Our target is a DUF302 domain-containing protein from Hyphomicrobiales. The site is an exposed strand, with loops on one side and a helix on the other.

Target sequence: MRKVFAILAAVFALTFAAGNDAAKARDGVYRAVAVDTSRIAVRGHRHLAHALKPMLAAELSKALGARLGGRGGMLTVRITKIDLGTYGGQDEWSGQINDEIQGVVVVPGRGTIPIRVVLSPNGAGAWYAENVDERRVYRLIEAFAQWAAREV

Our starting minibinder: SVKEDIAALEAIAKAYAEENGLSFEILPSDDPNVIVSKVAPVKDPERAVFIIMPYDPGDPKAFDKVAANFFYVIDKIAREAQ

Modelled complex:
């Protein structure tokens, strides 16, 4: 029914969770994660930015796990753009709908890592559901956190 | 078969990305009906994009839709890299 959501969740879990032996060597490398969603509030998504900050913090904490809570520096994550595909915007000439999230991860001692995720809602069937945009954004945040955790 | 269609879509997307100066790497997927890939400008691998592309085996137009969507997303990434 909502196979796309279950599929995406399973794919992310498998892609980022399986067999990362480096995670044990990195226990406690970060003290905490700081989240900045202020840039997306400027683009007229203020209510969304407010709701997403605690969700992103929670998803990052889950994905980073034991790497947090140590004596290292702060991991800073900043969302710079959220684009939901529309039926008439940049996607008009193709008729394809793709959702995108961009941000950066500032890693102590390593610098800034850009993160960009594109998700196709193909087969989501939920374009007309009451909370479709909210669900699409939650999926982007979950995906962003998982990919960011893989990169740090 | 679904397996053959997905393999063809992966090959088509990879060839198109490489033609446009991008690398294309298939990543493991727990769902055989979801194509997960990492696409980056060859000259700037830090600008990688993680693409999640479901394939609906119940849609007779799925092959054409997914191919078109790969072309669209890859074109966008390639234009931004120029």
């Amino acid at each position: 029914m909502r196979k796309v959501f279950a599929i995406l969740a399973a794919v992310f879990a498998l892609t980022f969770a399986a067999g990362n032996d480096a995670a044990k060597a990195r226990d406690g490398v970060y003290r905490a994660v700081a989240v900045d969603t202020s840039r997306i509030a400027v683009r007229g998504h203020r209510h969304l930015a407010h709701a997403l900050k605690p969700m992103l913090a929670a998803e990052l904490s889950k994905a980073l796990g034991a790497r947090l809570g140590g004596r290292g520096g702060m991991l800073t994550v900043r969302i710079t753009k959220i684009d939901l595909g529309t039926y008439g915007g940049q996607d008009e000439w193709s008729g394809q709908i793709n959702d995108e999230i961009q941000g950066v991860v500032v890693v102590p001692g390593r610098g800034t890592i850009p993160i960009r995720v594109v998700l196709s809602p193909n087969g989501a069937g939920a374009w007309y559901a009451e909370n479709v945009d909210e669900r699409r954004v939650y999926r982007l945040i979950e995906a962003f956190a998982q990919w960011a955790a893989r990169e740090v | 078969s679904v397996k053959e269609d997905i393999a063809a879509l992966e090959a088509i997307a990879k060839a198109y990305a490489e033609e446009n100066g991008l690398s294309f790497e298939i990543l493991p997927s727990d769902d055989p009906n979801v194509i997960v890939s990492k696409v980056a400008p060859v000259k700037d691998p830090e600008r990688a994009v993680f693409i999640i592309m479901p394939y609906d085996p119940g849609d007779p137009k799925a092959f054409d839709k997914v191919a078109a969507n790969f072309f669209y997303v890859i074109d966008k990434i390639a234009r931004e890299a120029q």

The binder's third strand pairs with the target's strand from R116 to S120, and its second helix lies alongside. The structures and shifts in binding we discuss are all predictions; nothing has been measured. Each design is compared with the best so far, the incumbent, and only an improvement is carried forward.

## V49S and I77P

We begin with V49S and I77P together, and the modelled interface deteriorates sharply. The binder's V49 had rested against target R116 and V118, while I77 only grazed R116; now no reliable binding pose emerges. Serine gives up hydrophobic surface and proline disrupts helices, so either could be responsible.

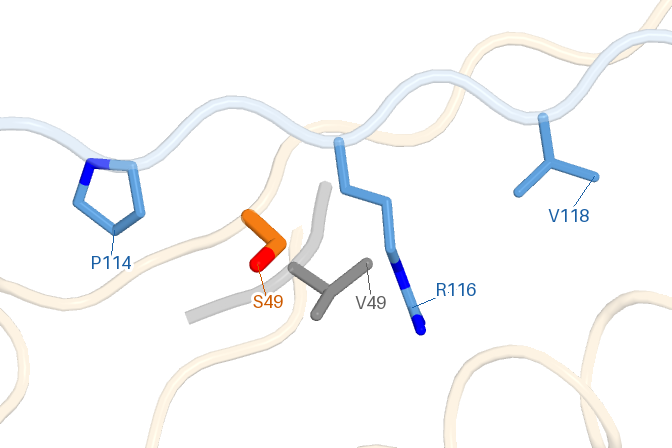
V49S near target P114, R116 and V118, with the old side chain gray, the new one orange and target residues blue. Each close-up shows one of several predicted models, with close polar atoms joined by dashes; the discussion ignores those that don't recur across predictions.

## V73Q

V73Q also brings a large deterioration, with no dependable placement of the binder. The valine, on the second helix, had sat against target V118. A longer, polar glutamine probably suits that hydrophobic spot poorly.

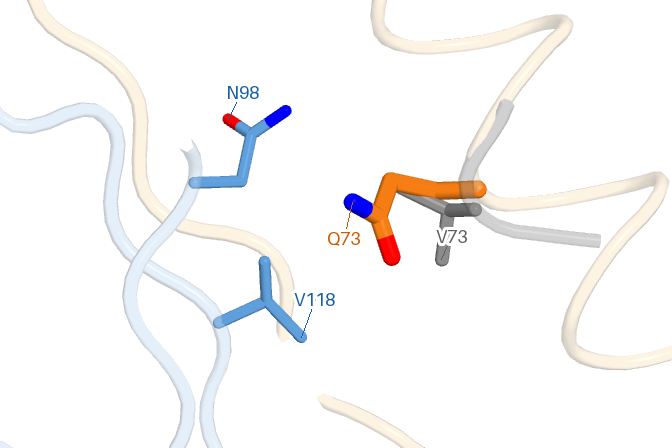
V73Q beside target N98 and V118.

## V34F and V36F

With V34F and V36F, the modelled interface deteriorates. Neither position on the binder's second strand touches the target steadily, before or after. The pose shifts, perhaps to accommodate the bulky rings, but we cannot separate their effects.

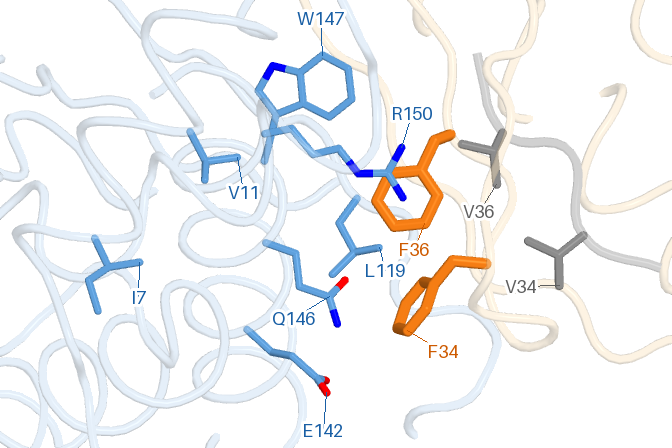
V34F and V36F, with target residues including L119, W147 and R150.

## E80Q

E80Q makes the modelled interface worse. On the binder's second helix, a salt bridge to target R116 becomes a neutral hydrogen bond, and the pose moves. Glutamine has nearly glutamate's shape, which suggests that the charge matters.

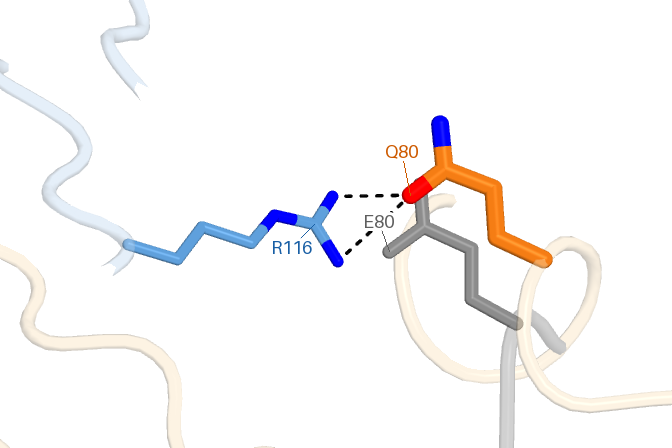
E80Q facing target R116.

## A68L

Next is A68L, and the modelled interface deteriorates. The binder's alanine only brushed target Q96, whereas leucine reaches from the helix to target W93 and S94. The added contact does not explain the loss.

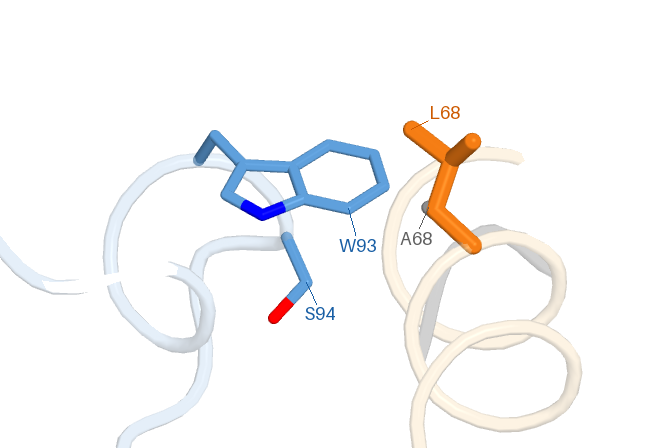
A68L near target W93 and S94, with the old binder laid onto the new pose.

## D75N

D75N leads to a poorer modelled interface. It removes a negative charge from the binder's second helix, but neither residue has a lasting target contact, so the cause is unclear.

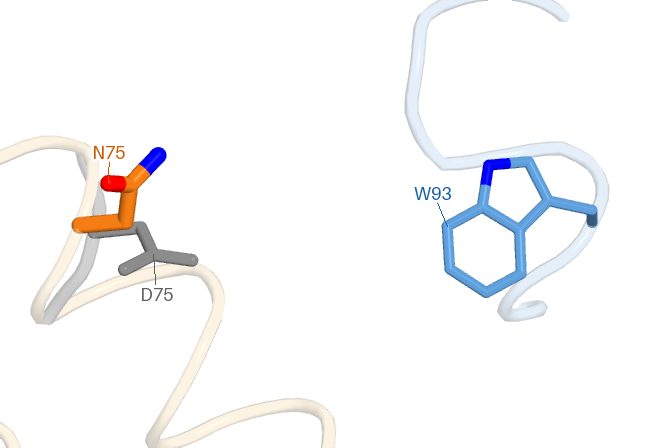
D75N, shown with target W93.

## P54H

With P54H, the modelled interface improves, giving us a new incumbent. Proline, on the binder's pairing strand, simply leaned on target S120. Histidine makes a backbone hydrogen bond to S120, and both rests against and hydrogen bonds to target N122. The pose shifts, and binder N69 loses its bond to S120. Replacing proline frees a backbone NH, which plausibly helps along this strand edge.

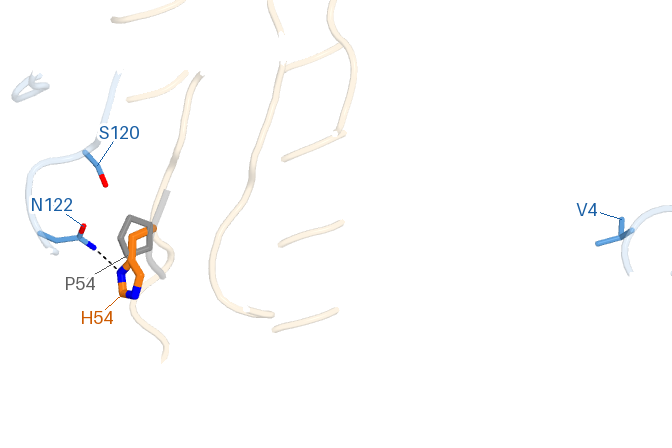
P54H beside target S120 and N122.

## K65I

K65I causes the modelled interface to deteriorate. The binder's lysine skimmed target W93, and isoleucine skims target N122 instead. Elsewhere, binder K38 gains a salt bridge to target E151, to no net benefit. Losing a positive charge near the target's acidic loop may be the cost.

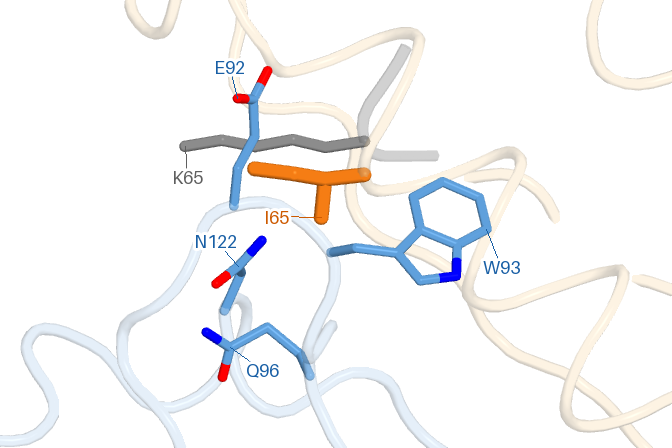
K65I among target E92, W93, Q96 and N122.

## F50R

The change F50R improves the modelled interface and joins the incumbent. Arginine keeps phenylalanine's backbone bonds to target R116 and V118, and its contact with V117 and W147. Where the ring merely touched target E151, arginine forms a salt bridge, the likely source of the gain. Binder H54 also adds a backbone bond to target N122.

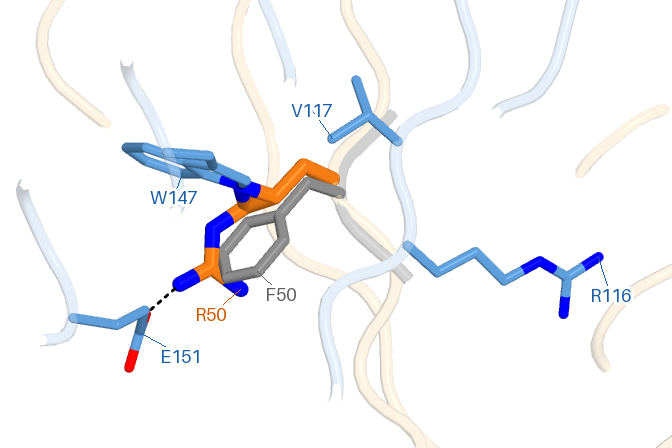
F50R with target R116, V117, W147 and E151.

## S23T and K76R

Combining S23T and K76R, we see the modelled interface improve, and both are carried forward. Position 23, on the binder's first strand, stays out of steady contact. Like lysine, the arginine bridges to target E100 while lying near the positive R116. Binder N69 newly meets target W93. Arginine's broader charged group might suit E100, but neither change is tested alone.

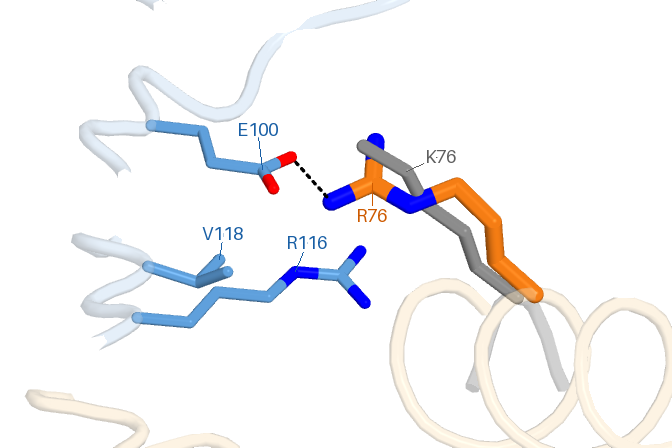
K76R near target E100, R116 and V118.

## D56N

D56N leaves the modelled interface essentially unchanged, so the incumbent stays. Either residue in this binder loop only grazes target N122. Binder H54 loses its side-chain hold on N122, suggesting that this contact is dispensable.

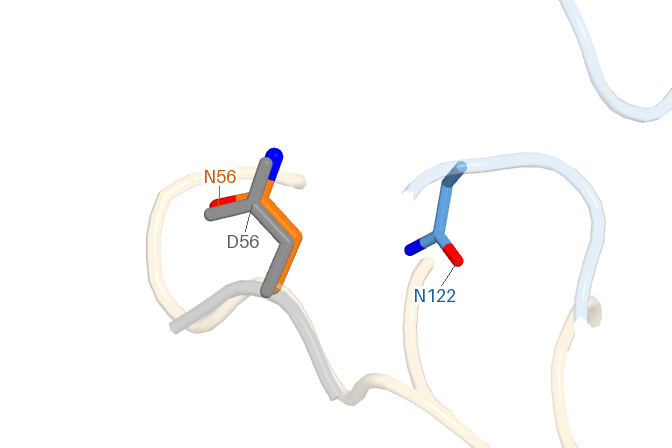
D56N next to target N122.

## I52E and Y72K

With I52E and Y72K, the modelled interface holds level, and neither is kept. Glutamate preserves the backbone pairing and contact with target L119, trading contact with V117 for a hydrogen bond to W147. Tyrosine had brushed target Q96 and N98; lysine bridges to D91 and bonds to the Q96 backbone. Binder M53, H54 and K65 lose contacts, so gains and losses may cancel.

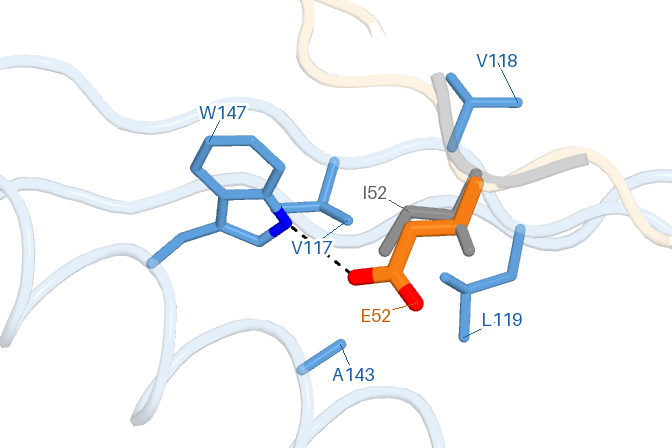
I52E among target V117, V118, L119, A143 and W147.

## R76H

After R76H, the modelled interface deteriorates badly. The salt bridge to target E100 disappears, histidine hardly reaches target R116, and binder I52, M53 and N69 lose contacts. Shorter and mostly neutral, histidine apparently cannot do what lysine and arginine both do here.

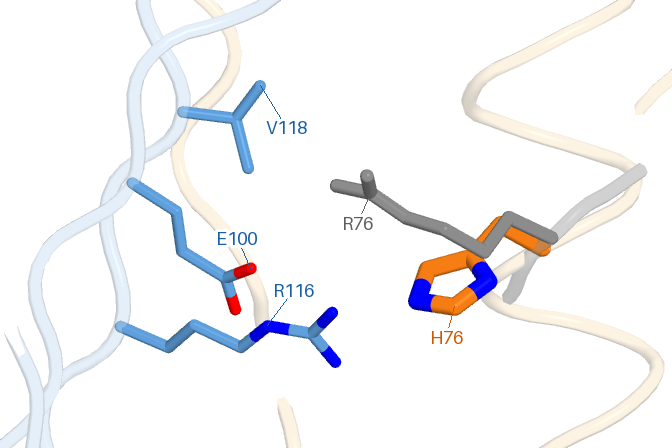
R76H near target E100, R116 and V118.

## N69I

N69I produces a steep deterioration, leaving the model unsure where the binder sits. The asparagine had rested on target W93 and hydrogen bonded to N98. Isoleucine cannot supply that bond, and its branched shape may fit poorly.

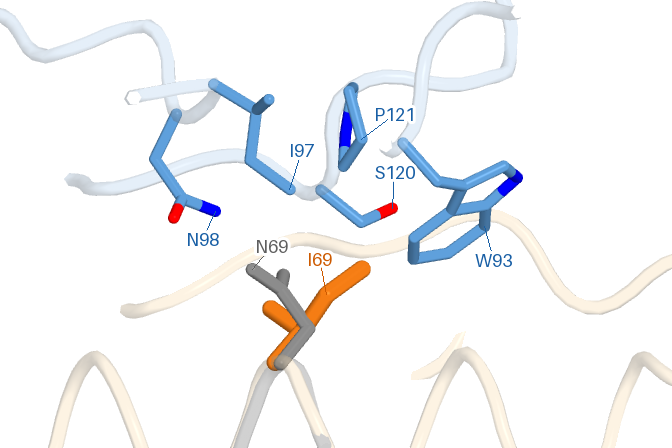
N69I near target W93, N98 and S120, with the variant laid onto the earlier design's pose.

## K65E and E80R

Under K65E and E80R, the modelled interface deteriorates severely, and no convincing pose remains. In the incumbent, K65 bridges to target D91 and touches W93, while E80 bridges to target R116. Each reversal would bring like charges together, though we cannot apportion the damage.

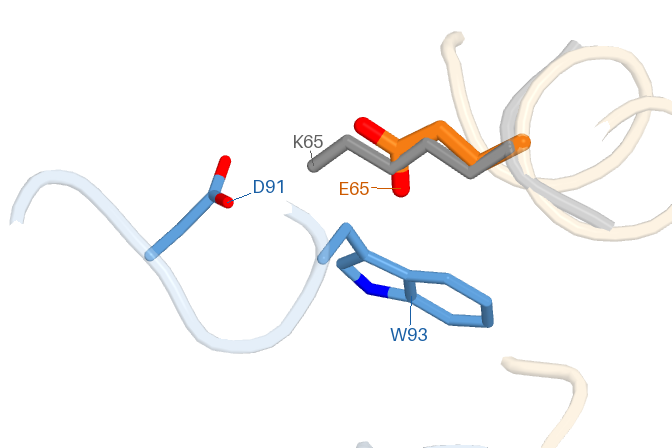
K65E near target D91 and W93, with the variant laid onto the earlier design's pose.

## E80M

E80M gives a far worse modelled interface, again without a trustworthy pose. Methionine offers target R116 neither glutamate's salt bridge nor glutamine's hydrogen bond. Every replacement at binder position 80 points toward a need for negative charge.

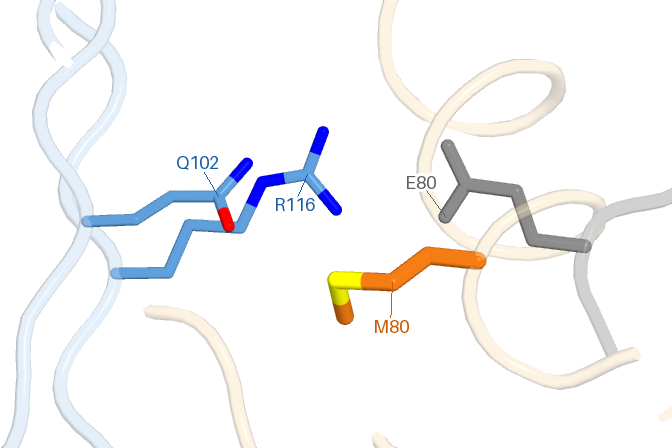
E80M with target Q102 and R116.

## E46M

With E46M, the modelled interface deteriorates greatly. In this binder loop, glutamate just grazed target P114, and methionine grazes I113 as well. Farther along, binder I52 loses target V117, and H54 loses hydrogen bonds to target N122. The local contacts do not account for so large an effect.

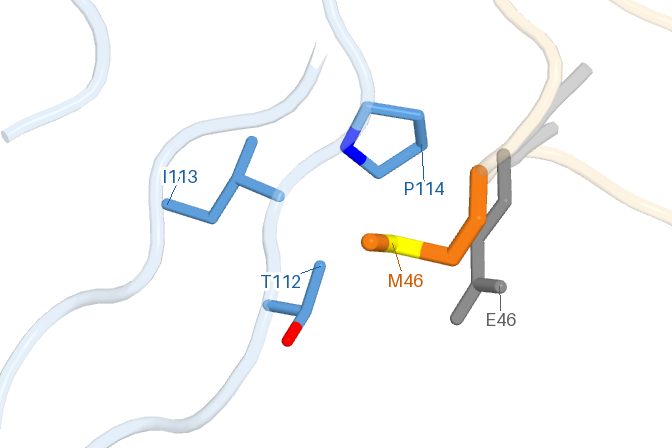
E46M beside target T112, I113 and P114.

## What the target wants

The best design carries S23T, F50R, P54H and K76R. Its modelled interface is confidently placed and much improved over the start.

Its sequence: SVKEDIAALEAIAKAYAEENGLTFEILPSDDPNVIVSKVAPVKDPERAVRIIMHYDPGDPKAFDKVAANFFYVIDRIAREAQ

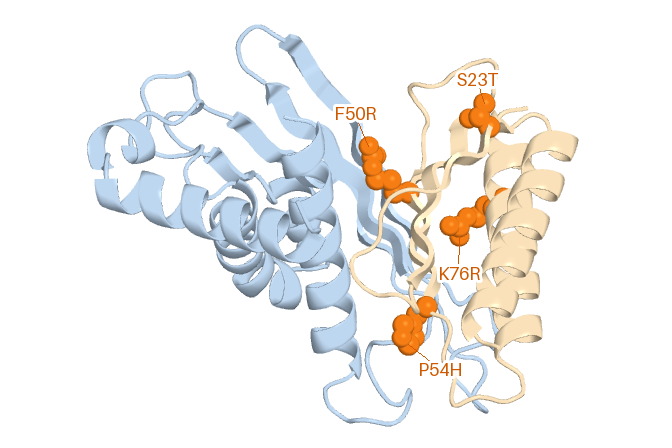
The final complex, with the target pale blue, the binder pale orange and side chains that differ from the start as orange spheres.

The predictions favor a binder strand paired through positions 50, 52 and 54 with the target's backbone from R116 to N122. Arginine suits position 50, lying against target W147 and reaching E151, and histidine is preferred to proline at 54. Position 52 appears more tolerant. Small hydrophobic residues cover target V118, with the clearest evidence for valine at 73 and less direct support at 49.

Along the binder's helix, the predictions favor complementary chemistry: lysine at 65 for target D91, asparagine at 69 for N98, arginine or lysine at 76 for E100, and glutamate at 80 for R116.

They argue against removing or reversing those charges, putting proline in the helix, or adding hydrophobic bulk at 68 or at 34 and 36 together. Even the binder's E46 and D75, with little or no target contact, are better left in place than swapped for methionine and asparagine, respectively.